# Fitting a nanobody to a small, acid-soluble spore protein

This site mixes leucines and prolines with glutamates and arginines, largely on helices, so a binder must cover nonpolar surface without stranding the neighboring charges away from water or a partner. The target is an alpha/beta-type small, acid-soluble spore protein from Bacillota. All structures and binding effects here are computed predictions, not experimental results.

Target sequence: MPKNAKSPSGKGKQKKPKELTPLDRLKLEIAKELGLAEKIASAGWAELTAAESGRLGGVLNRRLKELQLAIGPKGTLIPTAKS

Starting nanobody: QVQLVESGGGLVQAGGSLRLSCAASGRTDSIRNMGWFRQAPGKEREIVGAINLIVDIAYYADSVRGRVTISRDYAQNTVYLQMNSLKPEDTAVYYCAASSRWYSRGLSPDADYNYWGQGTQVTVSS

Numbering is sequential along each chain, not by an antibody scheme. Each mutant is built on and compared with the working design, the best so far.

At the start, the binder's CDR1 residue R32 forms a salt bridge with target E29. In CDR2, I54 lies against target R25 and E29, D56 pairs with R25, and V55, I57 and Y59 cover target L77, L69 and L67, respectively. In CDR3, W102 spans target L26, E29, I30, E33, R63 and L67, while R105 shares a backbone hydrogen bond with target E66.

## CDR3 beside target E66 and L67

S104→A is predicted to leave binding about the same. Serine grazes target E66 and L67, and alanine only L67, suggesting that the hydroxyl contributes little. S104 stays.

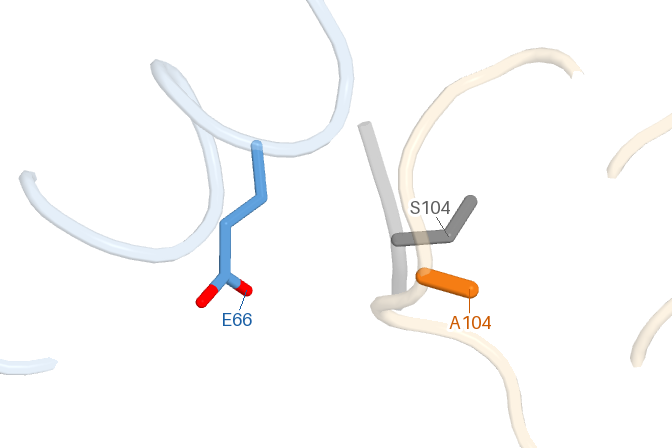
S104→A near target E66, with the old side chain gray, the new one orange and target residues blue. Each close-up shows one of several predicted models, with close polar atoms joined by dashes; the discussion ignores those that don't recur across predictions.

S104→M is predicted to impair binding and is dropped. The mutant cannot be placed reliably, so no contacts explain why methionine fares worse.

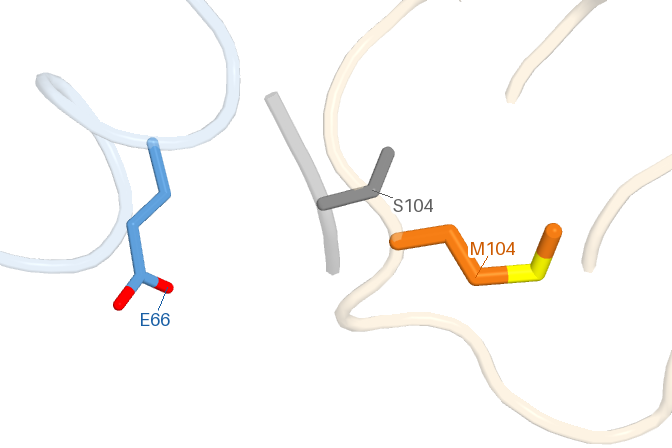
S104→M beside target E66.

With S104→N, predicted binding is essentially unchanged. The polar amide merely brushes target L67 and finds no hydrogen-bond partner, so serine remains.

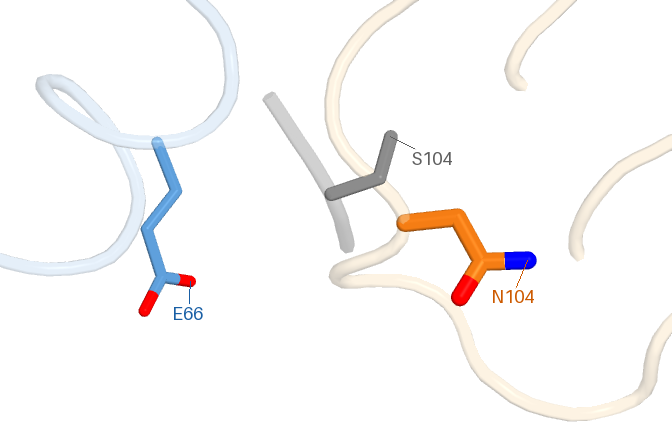
S104→N beside target E66.

## CDR2 and CDR1

N52→D in CDR2 is predicted to impair binding and is rejected. Asparagine lightly touches target L67. A charge beside that leucine may be costly, though the mutant's pose is too uncertain to tell.

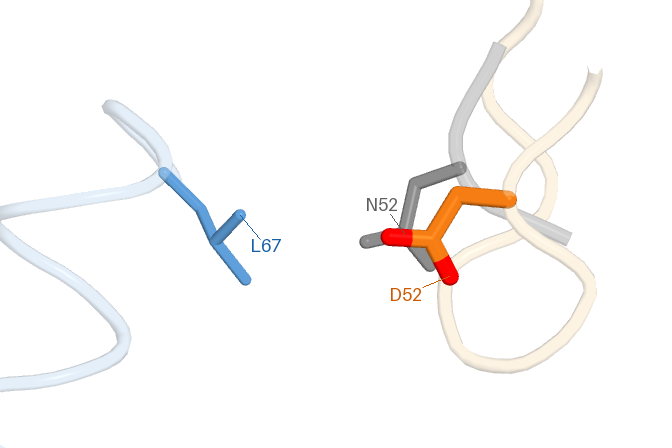
N52→D near target L67.

The CDR2 pair V55→S/D56→Y is predicted to impair binding and is not kept. It removes both the nonpolar side chain on target L77 and the charge paired with target R25. No dependable pose emerges, and either loss could be responsible.

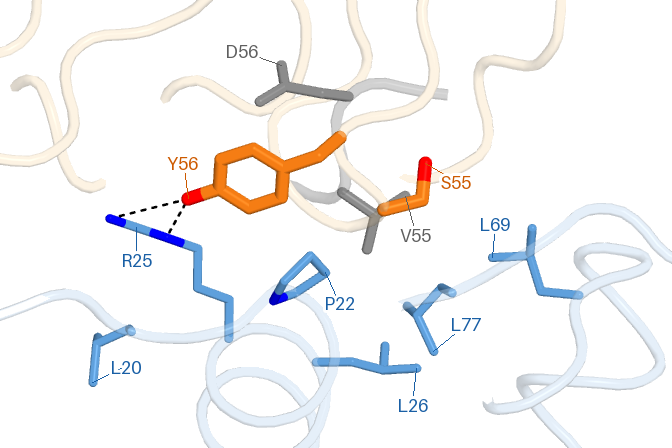
V55→S/D56→Y among target P22, R25, L26, L69 and L77.

N52→S is predicted to impair binding, leaving the pose unresolved. Since neutral serine and charged aspartate both fall short, asparagine may help shape CDR2 beyond its faint contact with target L67. N52 stays.

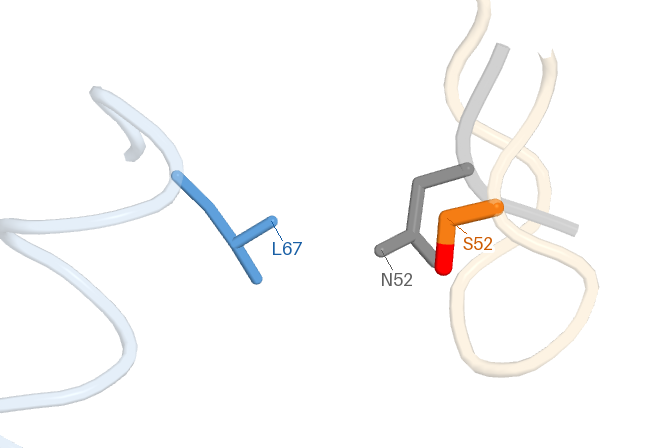
N52→S near target L67.

In CDR1, R32→G is predicted to impair binding and is discarded. Glycine cannot supply arginine's packing or salt bridge with target E29, and may loosen the loop. Without a reliable pose, both explanations remain inferences.

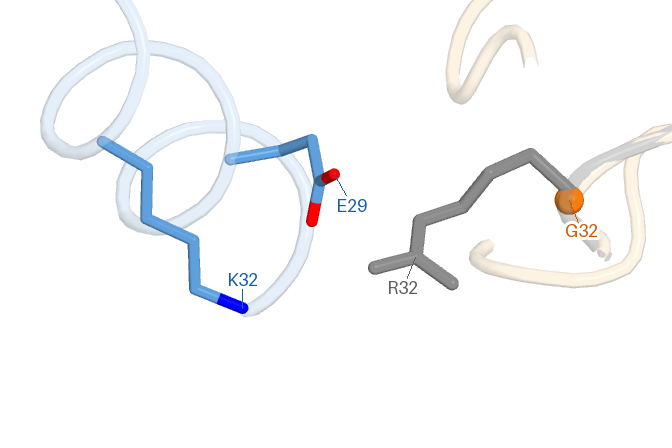
R32→G, overlaid on the earlier pose, near target E29 and K32.

## The loops across the helices and leucine patch

Y103→I in CDR3 is predicted to improve binding, and this mutant becomes the working design. Tyrosine rests on target R63, whereas isoleucine only skims target L67. Binder V55 gains target L26, while W102 loses its packing on target I30 and E33 and its hydrogen bond to E33. The smaller side chain may let the loops settle differently, but these contacts do not clearly explain the gain.

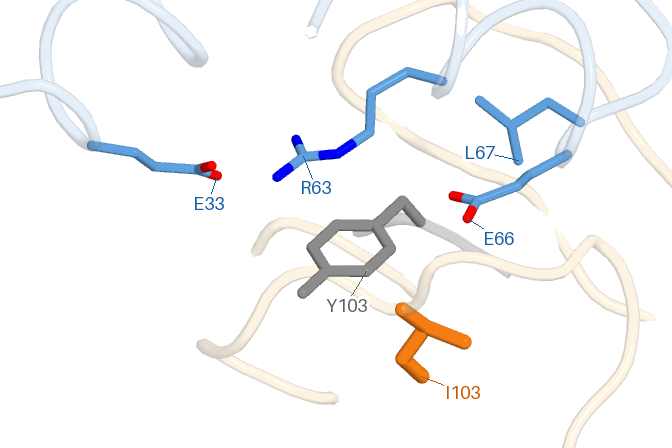
Y103→I with target E33, R63, E66 and L67.

V55→E/S104→I, in CDR2 and CDR3, is predicted to impair binding severely and is dropped. No trustworthy pose results. Putting a carboxylate where valine covers target L26 and L77 is plausibly expensive, although the isoleucine may contribute too.

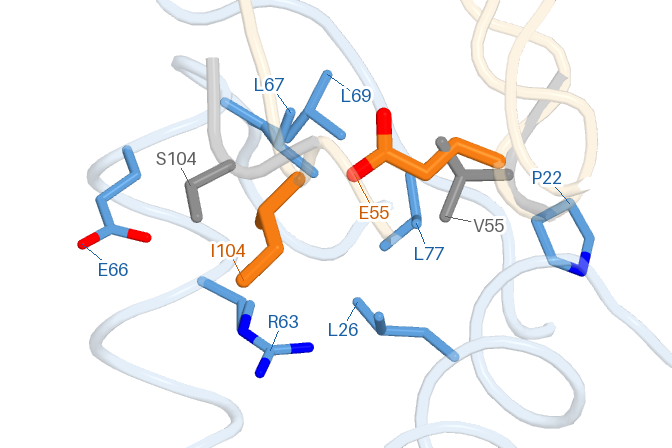
V55→E/S104→I, overlaid on the earlier pose, near target L26, E66, L67 and L77.

Together, I54→V/Y59→R/S104→Y/G106→E are predicted to impair binding. In CDR2, the shorter V54 holds target R25 but loses E29, and R59 hydrogen-bonds to the backbone of target L67 and Q68 without tyrosine's packing on L67. In CDR3, Y104 hydrogen-bonds to target R63 and lies against R63, E66 and L67, while E106 reaches target Q68. Binder W102 loses target R63. The new contacts apparently fail to repay the lost packing, and none of the swaps is kept.

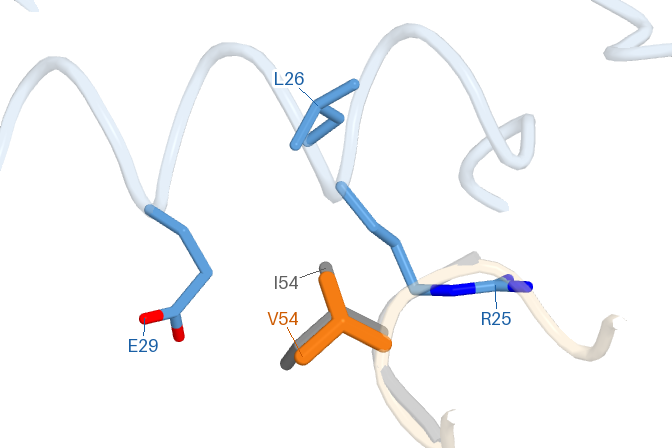
The I54→V swap with target R25, L26 and E29.

R32→K/A111→S is predicted to improve binding, and both swaps carry forward. Lysine preserves the packing and salt bridge with target E29, without arginine's close approach to the target's own K32. Position 111 in CDR3 makes no lasting contact either way. Reduced repulsion is a reasonable explanation, but neither swap is tested alone.

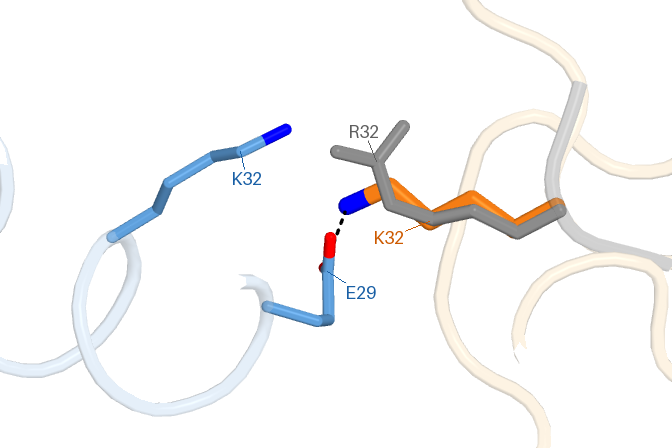
The binder's R32→K swap beside target E29 and K32.

A58→T/S104→W is predicted to impair binding and is set aside. Position 58 in CDR2 stays off the target. W104 spreads over target L26, R63, E66 and L67, and binder V55 and I57 gain target P22 and L77, respectively. However, binder W102 loses target R63 and L67, and binder K32 stops packing against target E29. The two tryptophans may be competing for one surface.

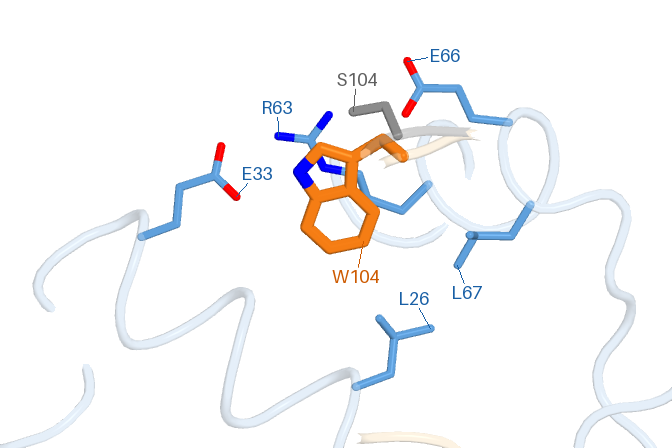
S104→W with target L26, E33, R63, E66 and L67.

N52→P/I54→V/I103→L/S104→T is predicted to impair binding greatly, so the working design stands. In CDR2, P52 still grazes target L67, V54 again loses target E29, and V55 and I57 gain target L69 and L77, respectively. In CDR3, L103 has no stable contact and T104 meets target R63. These modest shifts hardly explain so large a drop; proline may strain CDR2.

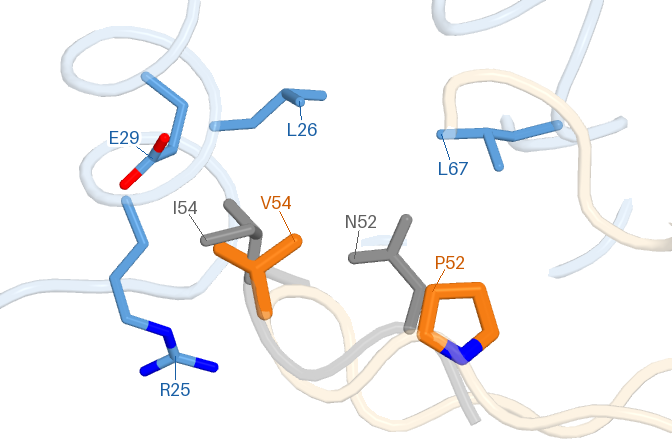
N52→P/I54→V with target R25, L26, E29 and L67.

## CDR2 at the target's strands

I57→Y is predicted to improve binding and joins the working design. Isoleucine contacts target L69, while tyrosine covers both L69 and P79. Aromatic rings sit well against proline, so the longer reach probably accounts for the gain.

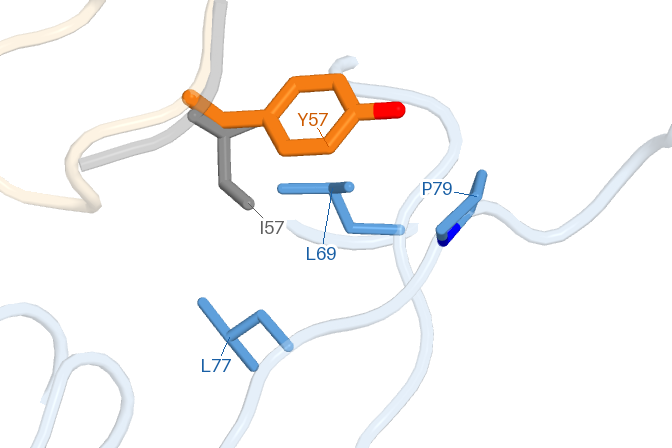
I57→Y with target L69, L77 and P79.

## The CDR3 backbone

The CDR3 mutant S99→V/I103→L/S104→P/G106→P is predicted to improve binding, and all four swaps are adopted. V99 and L103 make no persistent target contact. Where serine and glycine only brush the surface, P104 now rests on target E66 and P106 on target L67 and Q68. Binder W102 trades packing on target E29 for a hydrogen bond to E66. The prolines may stiffen the loop while adding compact nonpolar contacts, but no single swap can be credited.

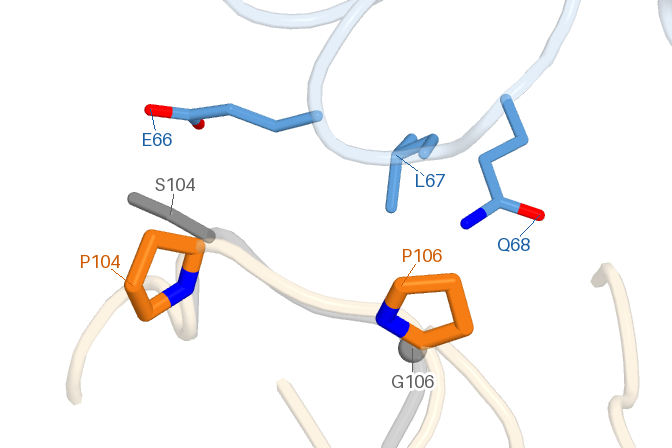
S104→P/G106→P with target E66, L67 and Q68.

Farther along CDR3, D110→P leaves predicted binding about level. Neither residue engages the target, although binder P104 loses its contact with target E66. D110 is retained.

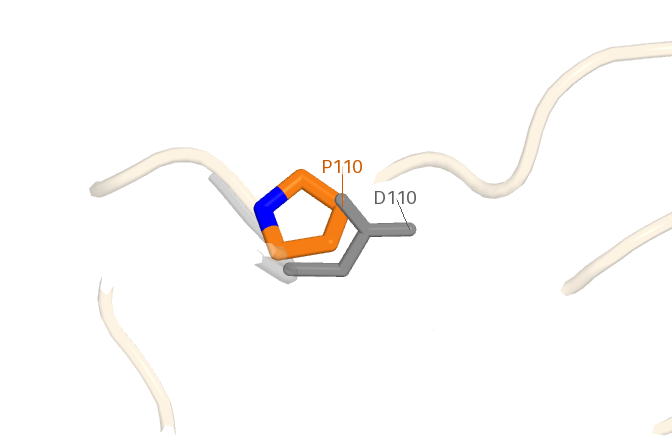
D110→P, with no target residue near enough to draw.

## CDR2 and W102 around target R25 and L26

K32→H/L53→E/I54→Y/W102→Q, spanning all three loops, is predicted to impair binding sharply and is rejected. Mostly neutral histidine is a poor salt-bridge partner for target E29, and glutamine lacks tryptophan's broad face for target L26, R63 and L67. The CDR2 swaps add charge and bulk near target R25. With no credible pose, the damage cannot be apportioned.

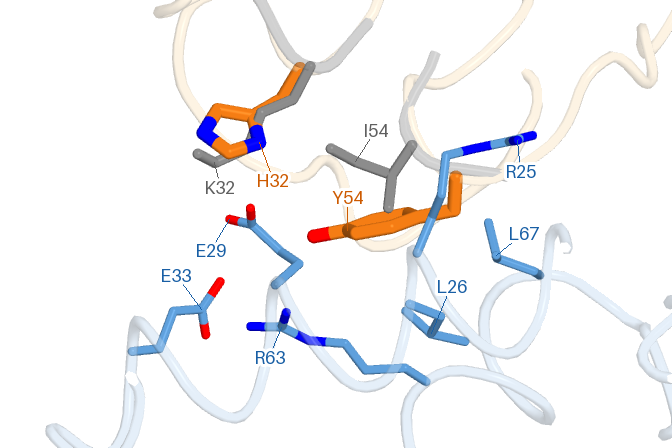
K32→H/I54→Y, overlaid on the earlier pose, near target R25, L26, E29 and E33.

I54→D/W102→I is predicted to impair binding heavily and is also dropped. The nanobody adopts a different pose. D54 barely reaches target R25, losing isoleucine's backbone hydrogen bond and its packing on R25, L26 and E29. I102 lands on target R25, away from tryptophan's partners. Replacing both nonpolar anchors probably removes what holds the original orientation.

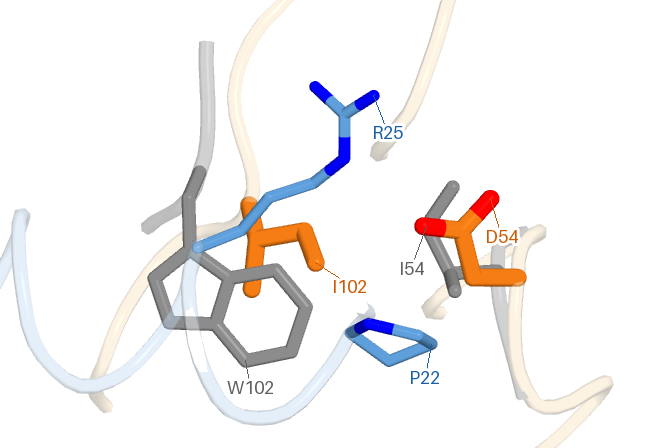
I54→D/W102→I near target P22 and R25, with the old binder overlaid on the new pose.

L53→Y/V55→I/W102→F/P104→I is predicted to impair binding and is not adopted. The CDR2 contacts persist, with Y53 skimming target R25 and I55 covering target L26 and L77. In CDR3, F102 touches target L26 and E29 but gives up R63, L67 and the hydrogen bond to E66, while I104 meets target R63 instead of E66. This suggests a CDR3 problem, though the swaps are not separated.

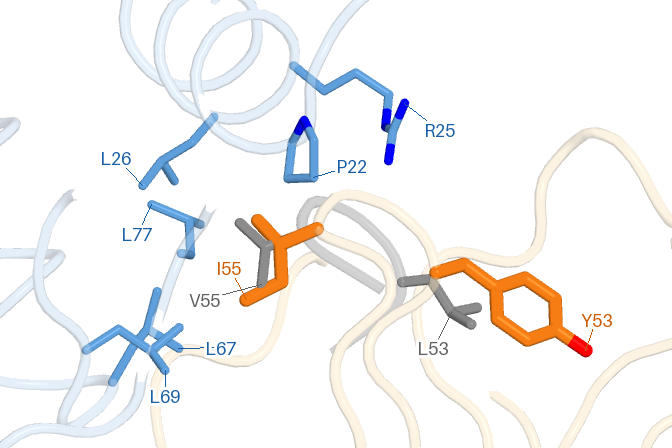
L53→Y/V55→I with target P22, R25, L26, L69 and L77.

## The whole interface

The best design carries R32→K/I57→Y/S99→V/Y103→L/S104→P/G106→P/A111→S. It is predicted to bind far better than the starting nanobody, and its interface is modelled with confidence.

Final nanobody: QVQLVESGGGLVQAGGSLRLSCAASGRTDSIKNMGWFRQAPGKEREIVGAINLIVDYAYYADSVRGRVTISRDYAQNTVYLQMNSLKPEDTAVYYCAAVSRWLPRPLSPDSDYNYWGQGTQVTVSS

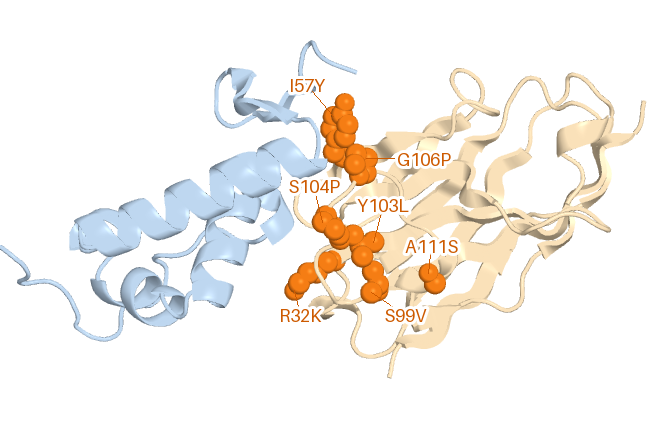
The final complex, with the target pale blue, the binder pale orange and side chains that differ from the start as orange spheres.

The predictions favor a nonpolar center with well-placed charges at its edge. Binder W102 supplies a large ring for target L26, R63 and L67, plus a hydrogen bond to E66. I54 reaches across target R25, L26 and E29, and V55 covers target L26 and L77. Tyrosines suit position 57, over target L69 and P79, and position 59, over L67. At position 32, the favored design uses lysine to pair with target E29 while staying clear of target K32. It also keeps N52 and D56, with an aliphatic residue at 103 and prolines at 104 and 106.

The predictions disfavor glycine at 32, aspartate or serine at 52, and methionine at 104. On the less direct evidence of combined swaps, they also argue against polar residues at 55, shortening I54, replacing W102, and adding bulk at 104 that takes over the tryptophan's surface.